# Fitting a minibinder to a GIY-YIG nuclease family protein

The surface this binder covers centers on one helix of a GIY-YIG nuclease family protein from Chitinophagaceae. Along that helix, isoleucine, leucine and alanine form a hydrophobic strip, with several lysines close by.

Target sequence: MTYSVYIVSNFGRTVFYIGVTNDLIRRVREHRKGESKFTSDYKCKFLVYYEDFSDILKAIAREKLLKSWKREWKIAMIRKVNPGLEDLGKGWE

The starting design, a helical minibinder of 93 residues: SENEELLEELAEEAKKDPDFQEIKKENPEIFEGSSSERIKLLKIIALFIIRDSKKEGKDPEKIEKFKEEFTKAAKNKNATEEELLEIIRKYLQ

Structures and outcomes alike are predicted and scored by computer, with nothing measured at the bench. Each design below mutates the best binder so far, called the reference, and is compared with it.

## 1. Leu10Asn/Phe48Tyr

Leu10Asn/Phe48Tyr is predicted to weaken binding greatly. In the reference, Leu10 on the binder's first helix rests against target Ala61, Lys64 and Leu65, while Phe48 on its third helix meets Lys64. The variant cannot be placed reliably on the target. Burying a polar amide may be costly, but so may adding tyrosine's hydroxyl.

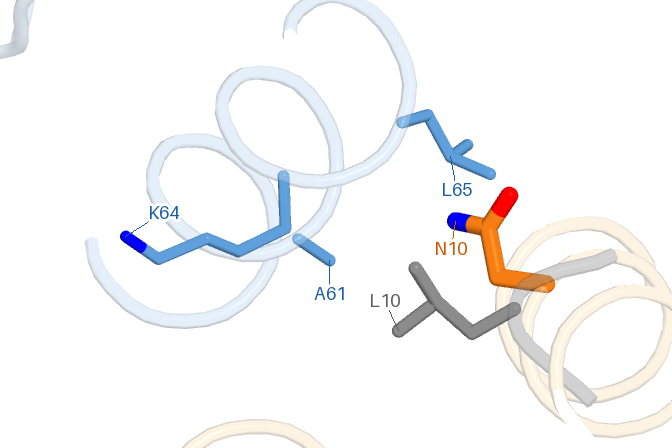
Leu10Asn laid onto the earlier pose, with the old side chain gray, the new one orange, and target Ala61, Lys64 and Leu65 blue. Here and below, any dashes link polar atoms that lie close in one sampled model; the discussion ignores those that don't recur across predictions.

## 2. Phe48Leu

Phe48Leu is superior by the score and becomes the reference. Like the ring it replaces, leucine lies against target Lys64, whose long carbon stem offers a nonpolar surface. A smaller side chain may fit there more comfortably, though the unchanged contact does not explain the gain.

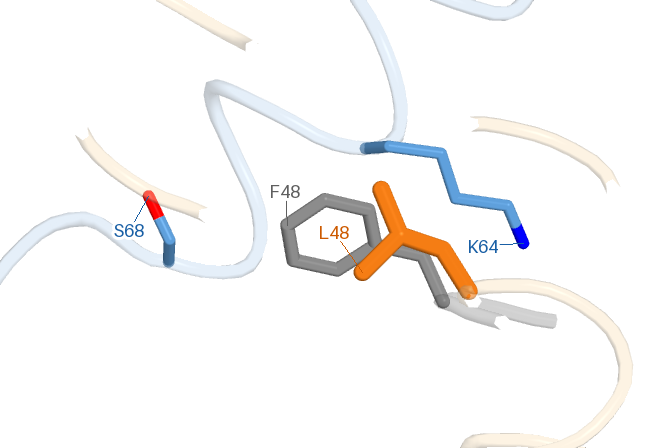
Phe48Leu beside target Lys64 and Ser68.

## 3. Leu6Val/Asp52Met

Leu6Val/Asp52Met brings a large predicted loss, with no dependable model of the complex. In the reference, binder Leu6 touches target Lys58 and Ala61, and binder Asp52 forms a salt bridge with target Lys64. Valine has less reach and methionine has no charge, so either could be responsible.

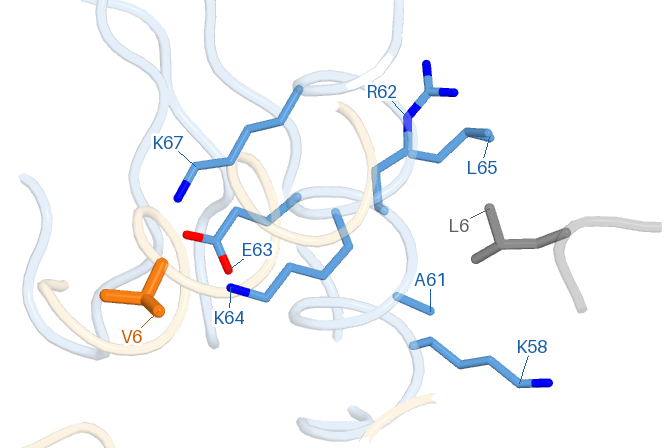
Leu6Val laid onto the earlier pose, near target residues including Lys58, Ala61 and Arg62.

## 4. Leu10Lys/Arg38Ile

Leu10Lys/Arg38Ile is expected to reduce affinity sharply, and no trustworthy arrangement emerges. Lysine would bring a positive charge to the hydrophobic patch beside target Lys64. On the binder's third helix, Arg38 pairs with target Asp55 and leans on target Leu57, and isoleucine cannot keep that salt bridge. Both are plausible costs.

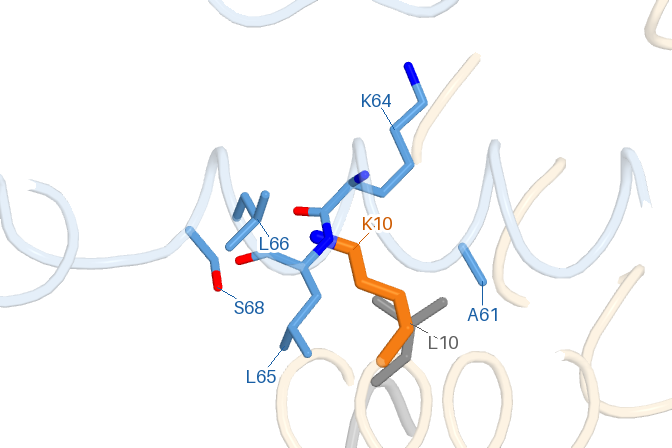
Leu10Lys laid onto the earlier pose, near target residues including Ala61, Lys64 and Leu65.

## 5. Leu85Val

Leu85Val leaves predicted binding about the same and is not kept. Leucine on the binder's fifth helix sits against target Ile56, which the shorter valine only grazes. Binder Glu13 also loses contact with target Leu65. Neither contact seems essential here.

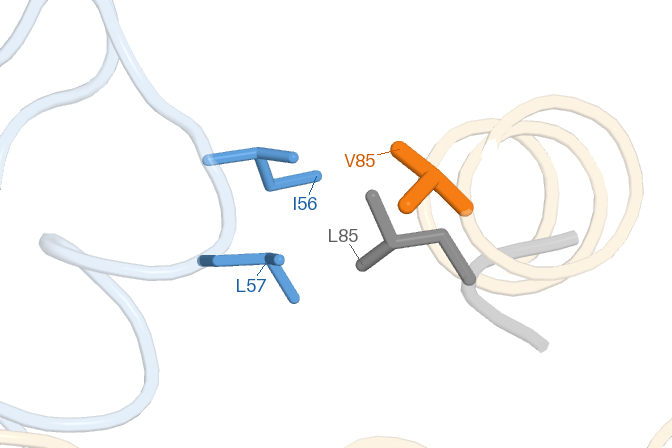
Leu85Val with target Ile56 and Leu57.

## 6. Leu41Ala

Leu41Ala is level with the reference by the score, so leucine stays. From the third helix, Leu41 covers target Leu57 and Ala61, whereas alanine just brushes Leu57. A residue can apparently touch the hydrophobic strip without contributing much.

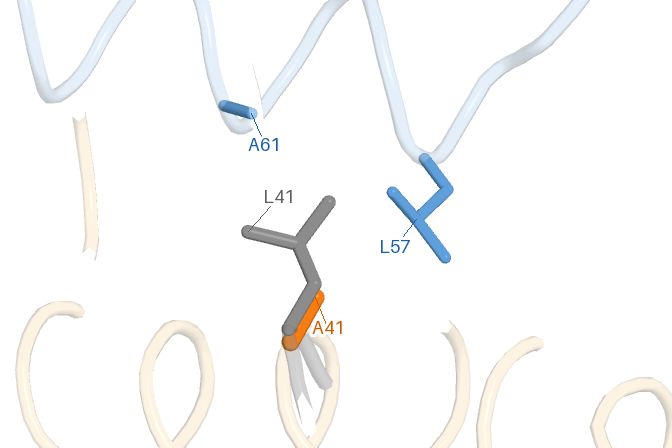
Leu41Ala facing target Leu57 and Ala61.

## 7. Leu10Val/Ile49Met

Leu10Val/Ile49Met is predicted to strengthen binding, and both mutations carry forward. Val10 keeps target Ala61 and Leu65 but lets go of Lys64. On the third helix, Ile49 hardly reached target Lys64, while the longer, flexible methionine settles against target Ile60. Binder Leu92 also takes over from Leu85 against target Ile56. The new hydrophobic contact with Ile60 is an appealing explanation, but this pair cannot separate the two contributions.

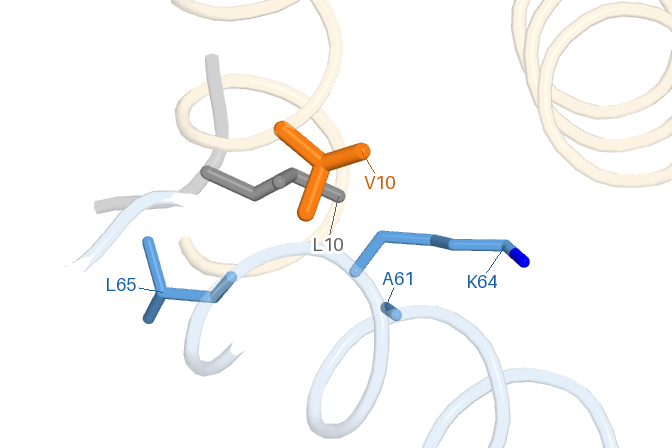
Leu10Val with target Ala61, Lys64 and Leu65.

## 8. Arg38Tyr/Glu56Leu

Arg38Tyr/Glu56Leu is far inferior by the score, and its placement is uncertain. In the reference, binder Arg38 lies along target Leu57. Glu56, further along the third helix, touches and hydrogen-bonds to target Tyr17 and forms a salt bridge with target Lys67. Leucine can make neither polar interaction, though the ring at position 38 may hurt too.

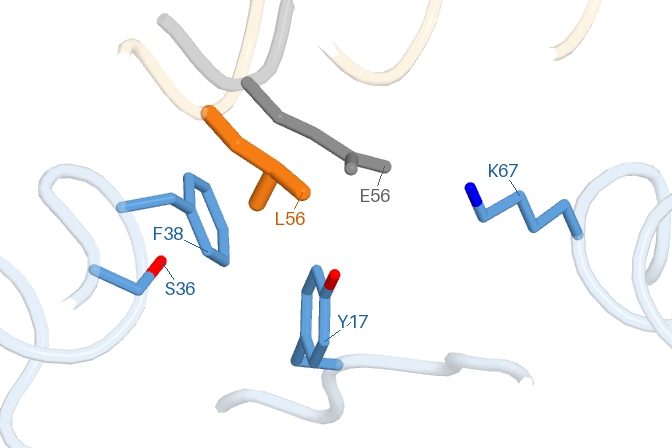
Glu56Leu with target Tyr17, Ser36, Phe38 and Lys67.

## 9. Val10Leu/Leu85Phe

Val10Leu/Leu85Phe gives a large predicted loss. Leu10 regains target Lys64, and Phe85 presses against target Ile56 and Leu57, which leucine only skimmed. These added contacts do not explain the result, a reminder that more contact need not mean a better fit.

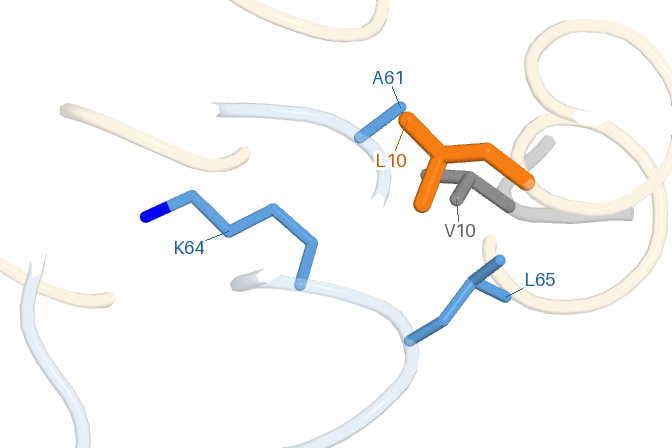
Val10Leu beside target Ala61, Lys64 and Leu65.

## 10. Glu13Thr

With Glu13Thr, expected affinity hardly moves, and the reference stands. Glutamate on the binder's first helix only brushes target Ser68, and threonine makes similarly faint contact with target Leu65 and Ser68. This looks like an edge position where either polar side chain will do.

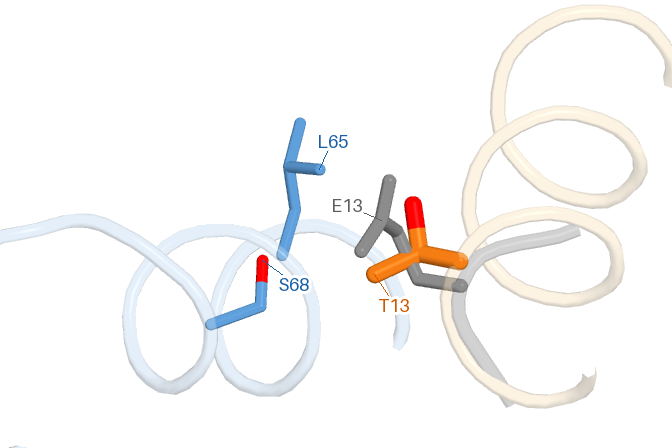
Glu13Thr near target Leu65 and Ser68.

## 11. Glu56Thr/Leu85Met

Glu56Thr/Leu85Met is predicted to weaken binding substantially. Short, neutral threonine gives up glutamate's links to target Tyr17 and Lys67 and finds no lasting replacement. Met85, like the leucine before it, scarcely reaches target Ile56. The contacts point toward position 56, although neither mutation is tested alone.

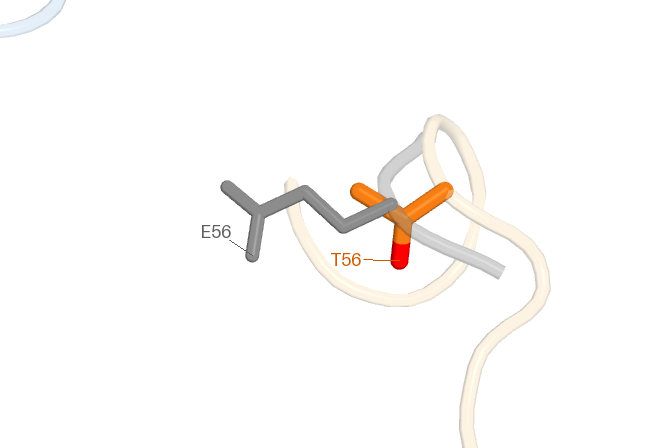
Glu56Thr with the old binder laid onto the new pose and no target residue close enough to draw.

## 12. Leu48Tyr/Met49Ile

Leu48Tyr/Met49Ile is expected to reduce affinity greatly. Tyr48 still meets target Lys64, but Ile49 lacks methionine's contact with target Ile60. The binder shifts: its Leu41 picks up target Ala61, while its Asp52 loses a salt bridge to target Lys67 and its Glu56 leaves target Tyr17. Changes in central packing may therefore unsettle the polar contacts beyond them.

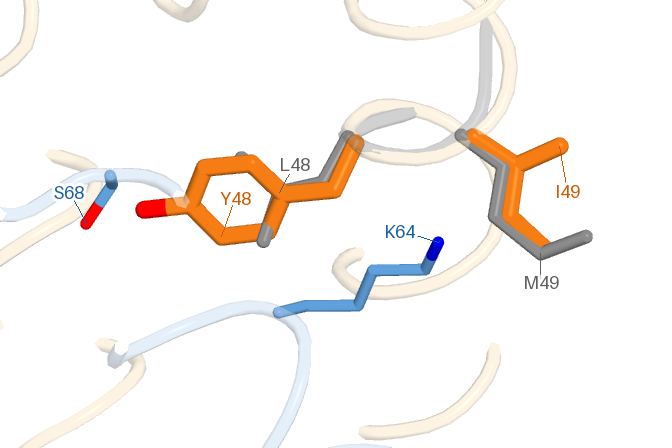
Leu48Tyr/Met49Ile near target Lys64 and Ser68, with the old binder laid onto the new pose.

## 13. Asn3His/Glu56Met

Asn3His/Glu56Met is far inferior by the score. Early in the first helix, Asn3 only grazes target Asp55 and Lys58, and histidine makes fuller contact with Lys58. Met56 reaches target Phe38 instead of Tyr17 and Lys67, and binder Leu6 gains target Leu65. The new packing probably cannot repay the lost hydrogen bond and salt bridge, though histidine may share the blame.

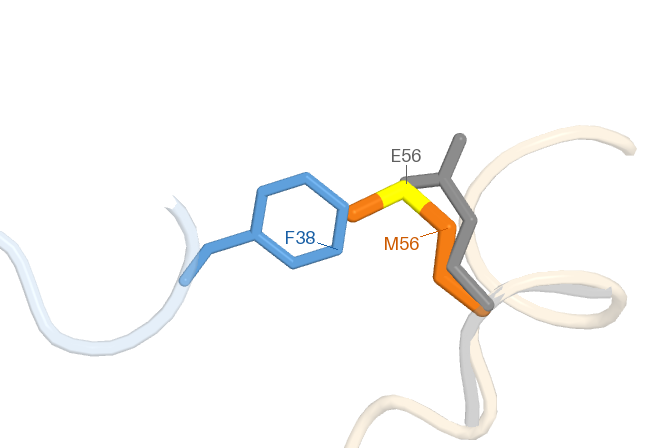
Glu56Met beside target Phe38, with the old binder laid onto the new pose.

## 14. Asn3Leu

Asn3Leu is expected to enhance affinity and joins the reference. Where asparagine made only glancing contacts, leucine nestles against target Leu57 and Lys58. The credit belongs to this single mutation, which likely extends the binder's hydrophobic face over more of the strip.

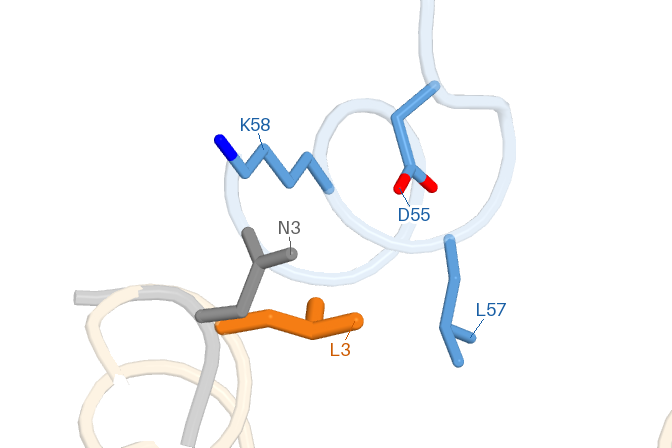
Asn3Leu with target Asp55, Leu57 and Lys58.

## 15. Gln93Arg

Gln93Arg is a predicted loss. The binder's last residue hydrogen-bonds to Asn22 in a target loop, whereas arginine finds no consistent partner. Glutamine's neutral amide may suit that spot better than a longer, charged side chain.

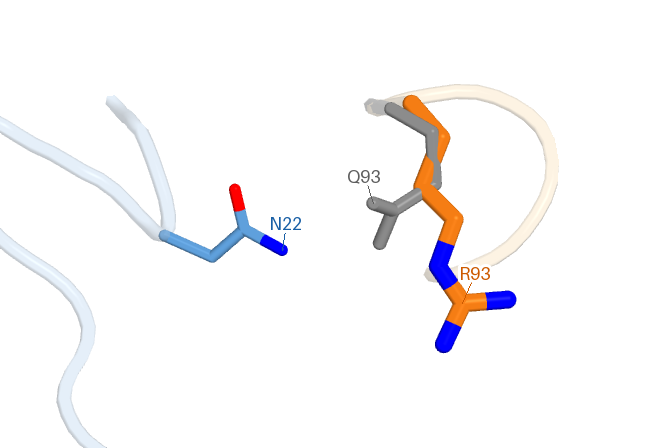
Gln93Arg near target Asn22.

## 16. Val10Met

Val10Met makes little difference to predicted binding, so valine remains. In this reference, valine contacts target Ala61 and Lys64. Methionine keeps both and adds target Leu65, as binder Glu13 now does too. The position seems to tolerate a longer nonpolar side chain without benefiting from it.

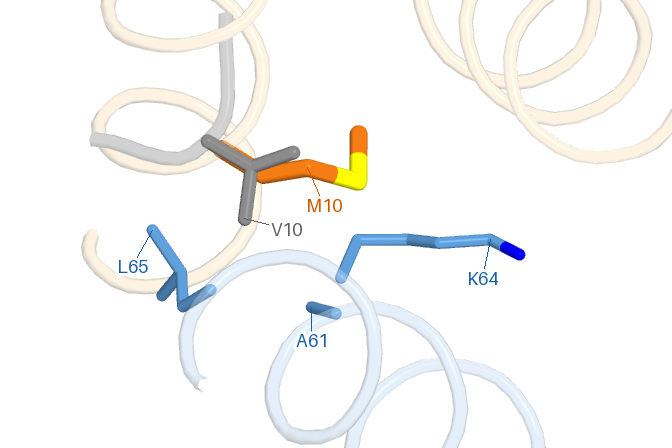
Val10Met against target Ala61, Lys64 and Leu65.

## 17. Glu2Gln/Leu42Ile

Glu2Gln/Leu42Ile is a predicted gain, and both mutations are kept. Gln2 on the first helix gives up a salt bridge with target Lys58, while Ile42 on the third preserves leucine's contact with target Leu57. Elsewhere, binder Leu6 gains target Arg62, binder Ile45 gains target Ala61, and binder Leu92 trades target Ile60 for Tyr3. This repacking might outweigh the lost charge pair, but neither mutation can be singled out.

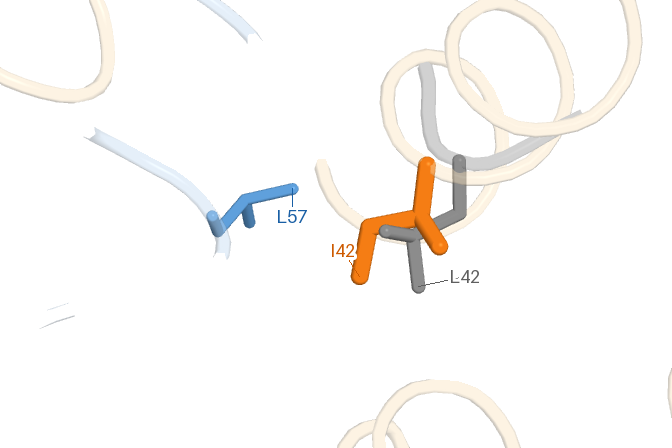
Leu42Ile beside target Leu57.

## The final design

Design 17 is the best overall, far superior to the start by the score and with a confidently predicted interface. It carries Glu2Gln/Asn3Leu/Leu10Val/Leu42Ile/Phe48Leu/Ile49Met.

Final sequence: SQLEELLEEVAEEAKKDPDFQEIKKENPEIFEGSSSERIKLIKIIALLMIRDSKKEGKDPEKIEKFKEEFTKAAKNKNATEEELLEIIRKYLQ

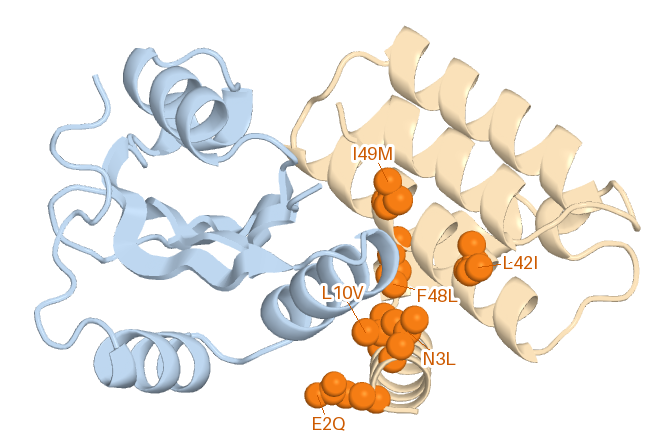
The final complex, with the target pale blue, the binder pale orange, and side chains that differ from the start as orange spheres.

## What this target wants

The predictions favor aliphatic side chains along the target's hydrophobic strip. Binder Leu3 and Ile42 cover target Leu57, binder Leu6 and Val10 meet target Ala61, and binder Ile45 and Met49 share target Ile60. Binder Leu92 extends this face to target Tyr3, Val20 and Ile56. Leucine at binder positions 3 and 48 has the clearest support, since each improves the design on its own.

Beside that core, the predictions favor acidic residues: binder Asp52 for target Lys64 and Lys67, and binder Glu56 for target Tyr17 and Lys67. At binder position 93, glutamine is preferred to arginine. Binder positions 13, 41 and 85 each tolerate a smaller side chain.

The cautions are less certain because they come from paired mutations. On the binder, the predictions argue against polar or charged residues at position 10, tyrosine at 48, phenylalanine at 85, replacing Arg38, and removing the negative charge at 52 or, most consistently, at 56.